Side-chain changes at a nanobody–transposase interface

The target was a transposase, possibly a single domain of it, with the sequence: MAKYRVHEAGVARAHERIEARQYVLDSTWTEVQPGAERRNAYLERHSWQEYAQWHLGLCEGAGEETKGRYAFAYGDLRRVHRSALIACVYRASEWHHKSVELAAHDLLQHLDEVAGIGDHE

The starting binder was a nanobody (VHH) with the sequence: QVQLQESGGGLVQAGGSLRLSCAASGSTIDGYRMGWYRQAPGKEREFVAAILYLNYKRYRDSVKGRFTISRDNAKNTVYLQMNSLKPEDTAVYYCAAVRFESLSSYRYWGQGTQVTVSS

The predicted pose of the binder on its target:
């Protein structure tokens, strides 16, 4: 089982993107998730640090300039996706990455508060 | 199951300061999103501040720079330091804790503490 720890810079950046209203509420994550080709294209124009900040998790033991280092993508490399945050919650919970799970929950709640979703309870 | 009790409210002159405390019991707060809300007479309850899992802090725009949220997990307590208080800050202040369970969230409220800012 790969070990992950929470990527604090990625979490902080996600919160900033939500405050800047750079999110999508209605998407299907399996349809919008960047594949290898889109990730490679991004890295041709952006630093590894910018790429890393699209991810909530760091795979321990992986090199910093590898895609395998960064996990739990929360968006499409342009905007935060609510569906991606939900997927992060499920995946982190399923694989027992509690720190990532808690961070993803916070982000989902932050997004829903900003967007006015689920405010009645 | 967390139970929240606010304290530290009172009467203060405009420009003054107060520190609110929210003591939690029944559960530790280190896994919760903790926050402060307020409600003035005749108005809806409104968000004031929150402190998240990685100590990321959010504030209502009107209090940013004047209010500071913090937590002390060892004392199971959350604080709201309120500086440069204005009459518009007059309200009952509520502590809130959010627990997540799968995709559901559960919010728990304290009983509130009155803050009154005189001009």
């Amino acid at each position: 089982m790969a070990k992950y720890r929470v990527h604090e810079a990625g979490v902080a950046r996600a919160h900033e993107r939500i405050e800047a209203r750079q999110y999508v509420l209605d998407s299907t994550w399996t349809e919008v998730q960047p594949g290898a080709e889109r990730r490679n294209a991004y890295l041709e124009r952006h630093s590894w640090q910018e790429y890393a900040q699209w991810h909530l998790g760091l795979c321990e033991g992986a090199g910093e300039e590898t895609k395998g280092r960064y996990a739990f993508a929360y968006g499409d490399l342009r905007r935060v996706h609510r569906s991606a945050l939900i997927a992060c919650v499920y995946r982190a919970s399923e694989w027992h990455h509690k720190s990532v799970e808690l961070a993803a929950h916070d982000l989902l709640q932050h997004l829903d508060e900003v967007a006015g979703i689920g405010d009645h309870e | 199951q967390v139970q929240l009790q606010e304290s530290g409210g009172g009467l203060v002159q405009a420009g003054g300061s107060l520190r609110l405390s929210c003591a939690a019991s029944g559960s530790t707060i280190d896994g919760y999103r903790m926050g402060w809300y307020r409600q003035a007479p005749g108005k809806e309850r409104e968000f004031v501040a929150a402190i998240l899992y990685l100590n990321y802090k959010r504030y209502r725009d009107s209090v940013k720079g004047r209010f500071t949220i913090s937590r002390d997990n060892a004392k199971n307590t959350v604080y709201l330091q309120m500086n440069s208080l204005k009459p518009e800050d007059t309200a009952v202040y509520y502590c809130a804790a959010v627990r997540f369970e799968s995709l559901s969230s559960y919010r728990y409220w304290g009983q509130g503490t009155q803050v009154t800012v005189s001009s």

The site lay mainly on two helical stretches of the target, E8 to E19 and S99 to V114, where small hydrophobic side chains sit among histidines and acidic residues. Initially, CDR2 of the binder contacted both stretches, CDR1 reached target E113, and CDR3 lay against target H105 and Q109. Numbering is sequential along each chain and follows no antibody scheme, and residues below belong to the binder unless marked as the target's. Every structure and binding effect described here was predicted by computation, not measured. A script chose each trial's changes and applied them to the best design so far, called the current lead.

Trial 1 made G31I+F100E in the starting design, where G31 of CDR1 grazed target L102 and F100 of CDR3 rested against target H105 and Q109. The modelled interaction became much weaker, and the binder could not be placed reliably. A carboxylate may have been unwelcome near this acidic surface, or isoleucine may have strained CDR1.

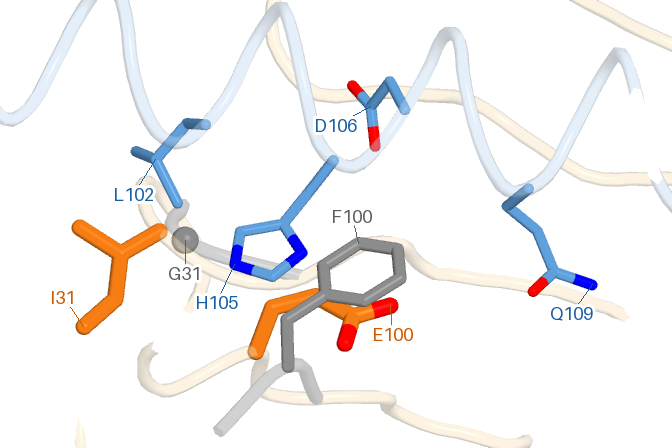
G31I and F100E are shown near target L102, H105 and Q109, with old side chains in gray, new ones in orange and target residues in blue. Dashes in these pictures mark polar contacts in a single prediction; some don't hold up in repeat predictions, and the text doesn't count them.

Trial 2, F100N+S105R, replaced the same phenylalanine and a CDR3 serine that just reached target Q109. The variant outperformed the start in silico and became the current lead. N100 kept the contact with target H105 and R105 lay against target Q109, although R107 lost its salt bridge to target E113. The long arginine may have covered surface that serine could not, but neither change was tested alone.

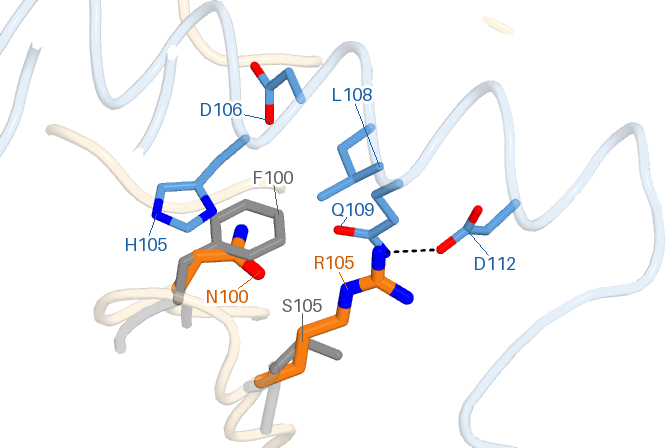
F100N and S105R are shown with target H105, Q109 and D112.

Trial 3 introduced Y53W+R58H into CDR2. Y53 had touched target S99 and L102, with a backbone hydrogen bond to target D106, while R58 had formed salt bridges with target E19 and E113 and a hydrogen bond with target H110. The modelled interaction weakened. W53 retained only target L102, and H58 reached target H110 and E113 without either salt bridge. A short, mostly neutral histidine probably could not stand in for arginine between two carboxylates.

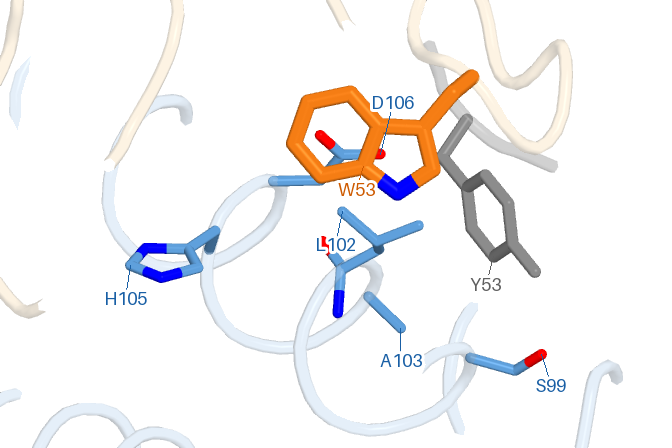
Y53W is shown beside target S99, L102 and D106.

In trial 4, L54I+E101P altered a CDR2 leucine nestled against target V6 and V11 and a CDR3 glutamate with no lasting contact. This design underperformed by a wide margin in silico and yielded no dependable complex. Branching nearer the backbone may have spoiled the fit to the valines, or proline may have distorted CDR3.

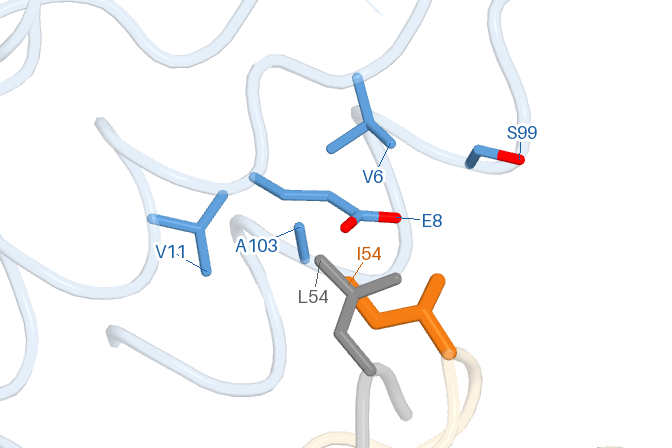
L54I is shown near target V6, E8 and V11.

Trial 5 combined L52I+Y56M+R58Y, all in CDR2. L52 had leaned on target D106, Y56 on target H15, and R58 had engaged target E19, H110 and E113. The modelled interaction was far weaker, with no trustworthy arrangement of the chains. Removing the arginine's charge was a plausible cause, though inseparable from the other changes.

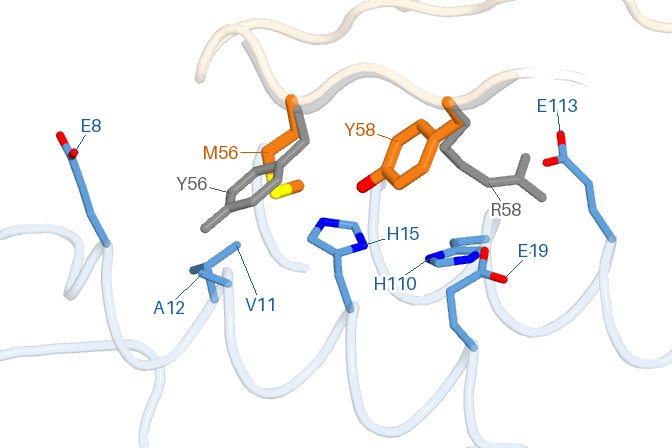
R58Y and Y56M are overlaid on the earlier design's pose, near target H15, E19, H110 and E113.

Trial 6 tested N100Y+E101D, where N100 touched target H105 and E101 had no steady partner. It underperformed the current lead in silico. Y100 kept target H105 and added a hydrogen bond to target Q109, while D101 stayed free. L103 also gained target V89, and R107 a salt bridge to target D119. These added contacts did not explain the decline.

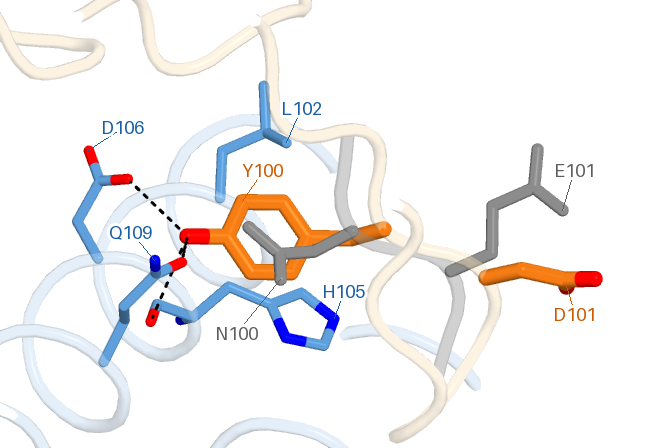
N100Y and E101D are shown with target L102, H105 and Q109.

Trial 7, E101N+R105M, exchanged the free glutamate and the arginine lying on target Q109. The result was a weaker modelled interaction. M105 still covered target Q109, and N101 brushed target H105. With contacts so similar the cause was unclear, although the arginine's charge may have helped at longer range.

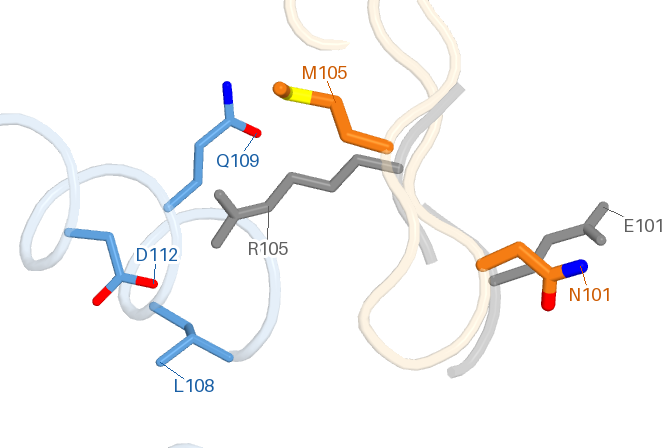
R105M and E101N are shown with target L108, Q109 and D112.

Trial 8 applied Y53M+N100H+R105Q. Y53 had contacted target S99, L102 and D106, N100 target H105, and R105 target Q109. The variant greatly underperformed in silico, and its position on the target was uncertain. Flexible methionine may have been a poor substitute for the flat tyrosine ring, but any of the changes could have contributed.

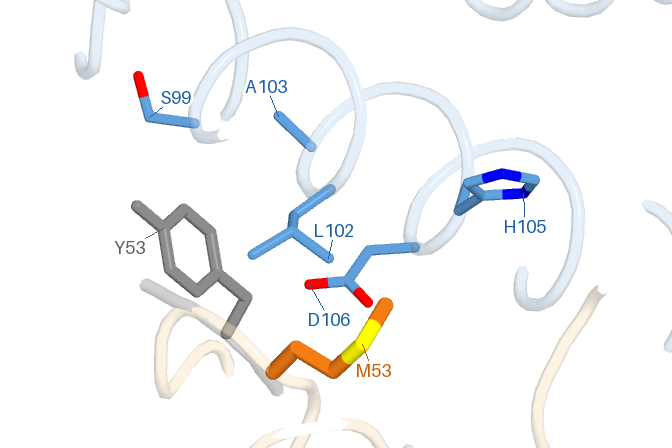
Y53M is shown among target S99, L102, A103 and D106.

Trial 9 spanned all three loops with R33Y+Y56W+R105L. R33 had formed a salt bridge with target E113 and, like R105, touched target Q109, while Y56 lay on target H15. The modelled interaction weakened sharply, leaving no reliable contacts to inspect. Losing two positive charges opposite an acidic site probably hurt, and tryptophan may have been too bulky.

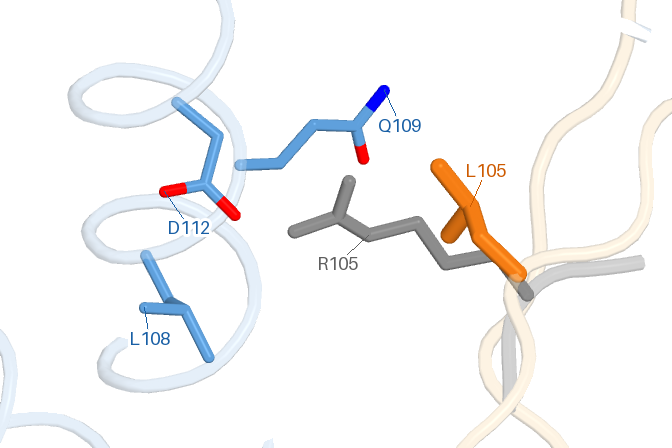
R105L is overlaid on the earlier design's pose, beside target L108, Q109 and D112.

In trial 10, L52K+N100H replaced the residues resting on target D106 and H105, respectively. The design fell far below the current lead in silico, and no convincing complex emerged. Lysine might in principle pair with the aspartate, but its length and the cost of burying its charge may have outweighed any attraction. The histidine's role was unresolved.

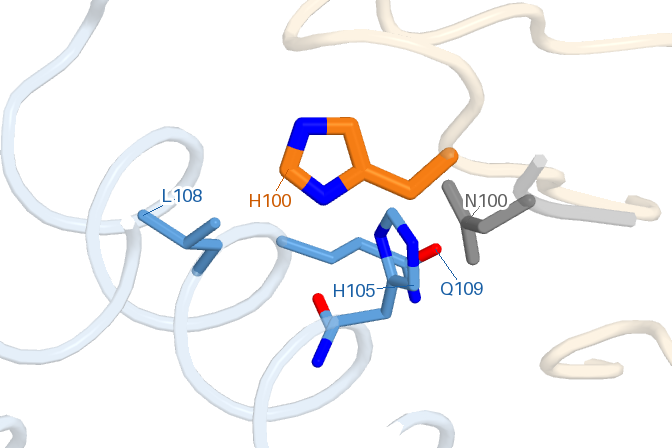
N100H is shown near target H105, L108 and Q109.

Trial 11 changed the same neighbours of target D106 and H105, this time as L52D+N100F. The modelled interaction was again much weaker, with no dependable placement. Because phenylalanine had been accommodated at position 100 in the starting design, suspicion fell mainly on D52, which would have set one carboxylate against another.

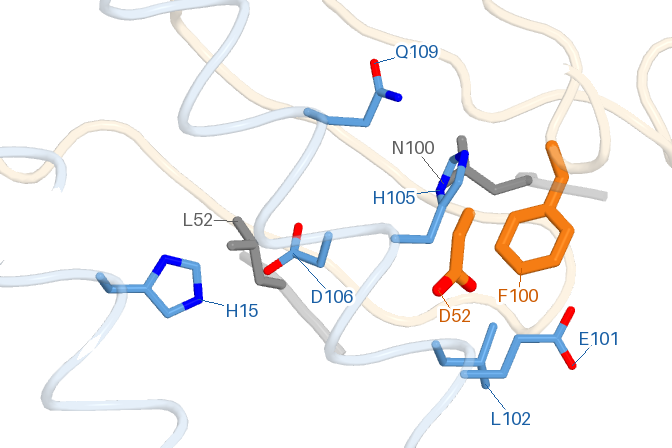
L52D and N100F are shown with target H15, H105, D106 and Q109.

Trial 12 made L52Q+R99P+E101G. L52 lay against target D106, whereas R99 and E101 in CDR3 had no persistent contacts. The modelled interaction grew stronger, and this variant became the current lead. Q52 hydrogen-bonded to target D106 and also touched target H15, P99 remained free, and G101 skimmed target L102 and H105. The binder shifted: Y53 traded packing against target S99 for target D106, S102 gained a backbone hydrogen bond to target Q109, and N100 and L103 left target H105 and Y90. A neutral amide plausibly suited the aspartate better than a hydrocarbon or a charge, though proline and glycine may also have helped by reshaping CDR3.

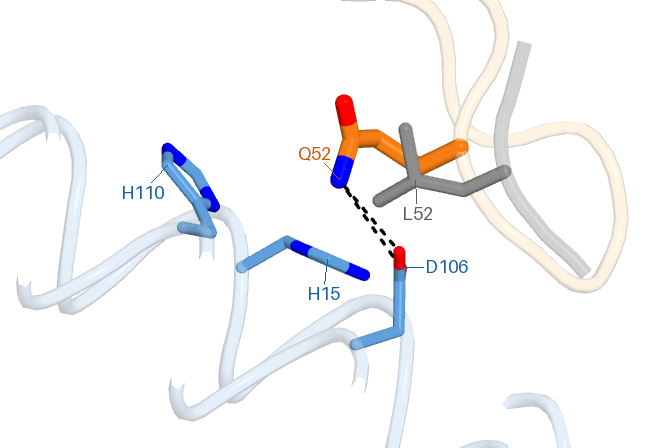
L52Q is shown with target H15, D106 and H110.

Trial 13 introduced N100D+G101V+R105N. In the new lead, N100 grazed target L102, G101 grazed target L102 and H105, and R105 lay on target E113. The variant underperformed heavily in silico. The binder moved, with D100 against target L102, V101 just reaching target H105 and N105 hydrogen-bonded to target Q109, which lost its bond to S102. A more negative, less flexible CDR3 probably matched the site poorly.

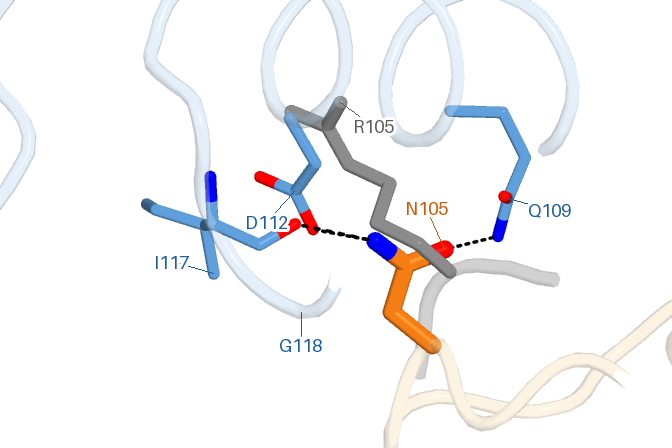
R105N is shown near target Q109, D112 and I117, with the old binder overlaid on the new pose.

Trial 14, K57R+N100Y, changed a CDR2 lysine without a steady partner and the asparagine at the edge of target L102. It outperformed the current lead in silico and took its place. Y100 settled against target L102, while R57 made no lasting contact. R33, Y53 and Y56 gained hydrogen bonds to target Q109, S99 and E19, respectively, and R58 lost its salt bridge to target E19. Tyrosine had accompanied a decline in trial 6, so its value may have depended on facing the leucine in the shifted complex, or on the change made alongside it.

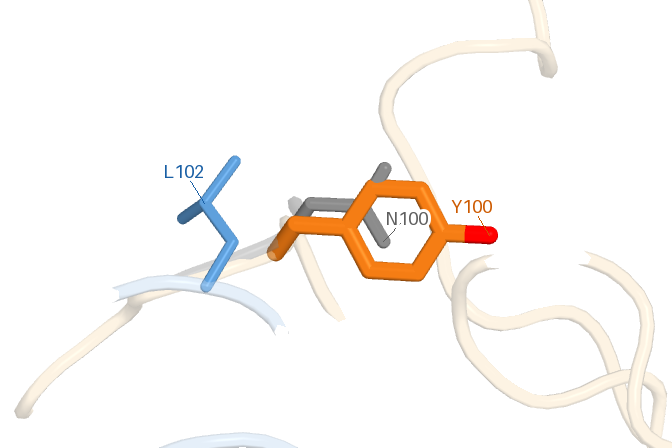
N100Y is shown beside target L102.

Trial 15 tested Y53F+S102N+R105H. Y53 had covered target S99, L102, A103 and D106 and hydrogen-bonded to the serine, S102 had a backbone hydrogen bond with target H105, and R105 lightly touched target D119. The modelled interaction became weaker. F53 lost only target S99, the backbone bond at N102 moved to target Q109, and the new histidine lay on that glutamine, which lost its hydrogen bond to R33. L103 gained target H105. The missing tyrosine hydroxyl was a likely contributor.

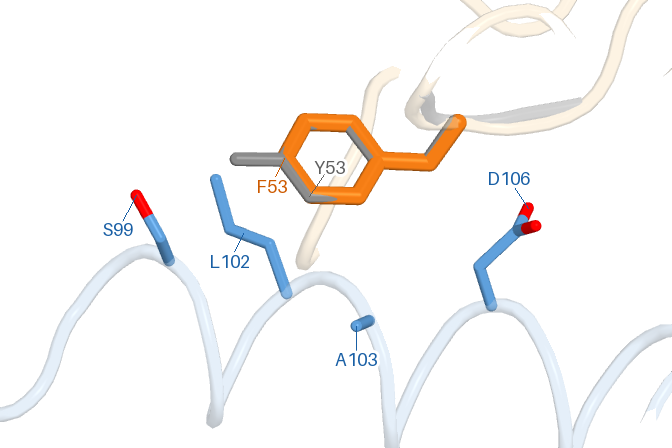
Y53F is shown with target S99, L102, A103 and D106.

In trial 16, Y53N+L54I replaced that same tyrosine and the leucine on target V6 and V11. A large drop in the modelled interaction followed. Neither new residue held a steady contact, and the binder shifted, separating Q52 from target H15 and breaking the hydrogen bonds of Q52 and R33. F47 and L103 found target E113 and R82, but D61 approached the like-charged target E19. The two original side chains had probably anchored CDR2 across the helices.

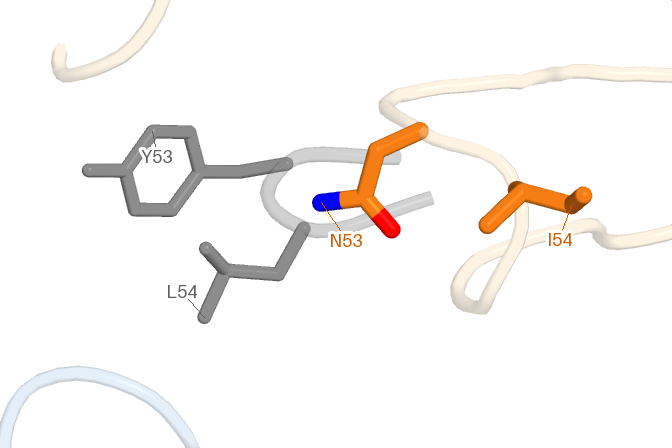
Y53N and L54I are shown with the old binder overlaid on the new pose, and no target residue near enough to draw.

Trial 17 made R58Q+S102Y, where R58 held target H110 and E113 and S102 had its backbone hydrogen bond with target H105. The design strongly underperformed in silico and could not be positioned with confidence. Glutamine cannot form the arginine's salt bridge, which may have mattered, and tyrosine may have crowded the helix.

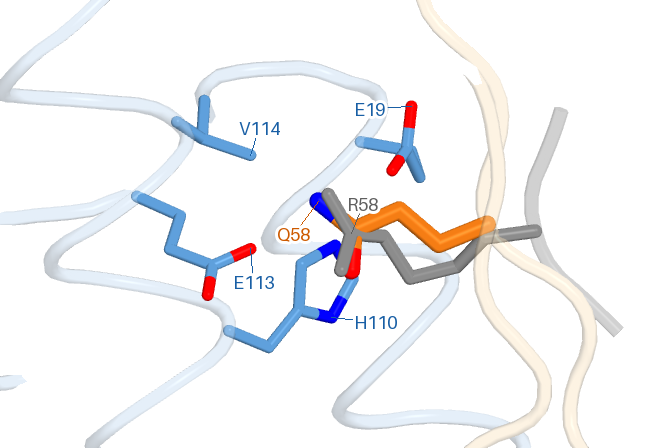
R58Q is shown near target E19, H110 and E113.

The best design overall came from trial 14 and carried L52Q+K57R+R99P+F100Y+E101G+S105R. It far outperformed the start in silico, and its interface was predicted with confidence. Its sequence was: QVQLQESGGGLVQAGGSLRLSCAASGSTIDGYRMGWYRQAPGKEREFVAAIQYLNYRRYRDSVKGRFTISRDNAKNTVYLQMNSLKPEDTAVYYCAAVPYGSLSRYRYWGQGTQVTVSS

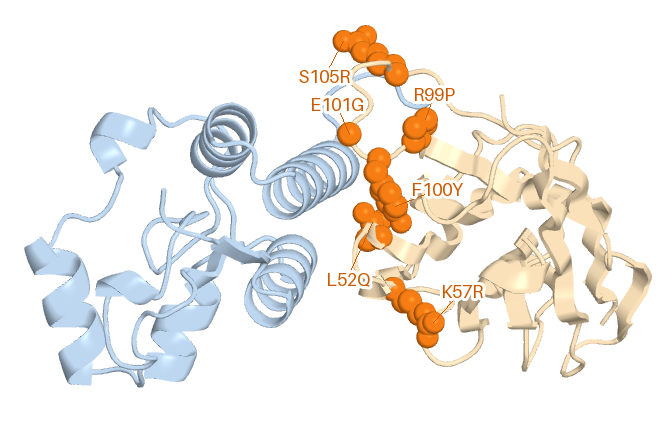
The final complex is shown with the target in pale blue, the binder in pale orange and side chains that differ from the start as orange spheres.

The predictions favored an interface carried mainly by CDR2: a neutral amide at position 52 for target D106 and H15, tyrosine at 53 to cover target L102 and A103 and bond to target S99, leucine at 54 for target V6 and V11, and tyrosine at 56 along target A12, H15, E16 and E19. Arginines suited the neighbouring polar surface, with R33 on target Q109, R58 on target H110 and E113, and R107 also paired with target E113 in the final model. In CDR3, the favored combination had tyrosine at 100 against target L102, flanked by proline and glycine, and a small residue at 102 with a backbone bond to target H105. Because changes always came in groups, these preferences remain inferences. With that limit, the predictions argued against a charge at 52, an acid at 100, replacing Y53 or L54 even with close relatives, and removing the arginines at 33, 58 or 105.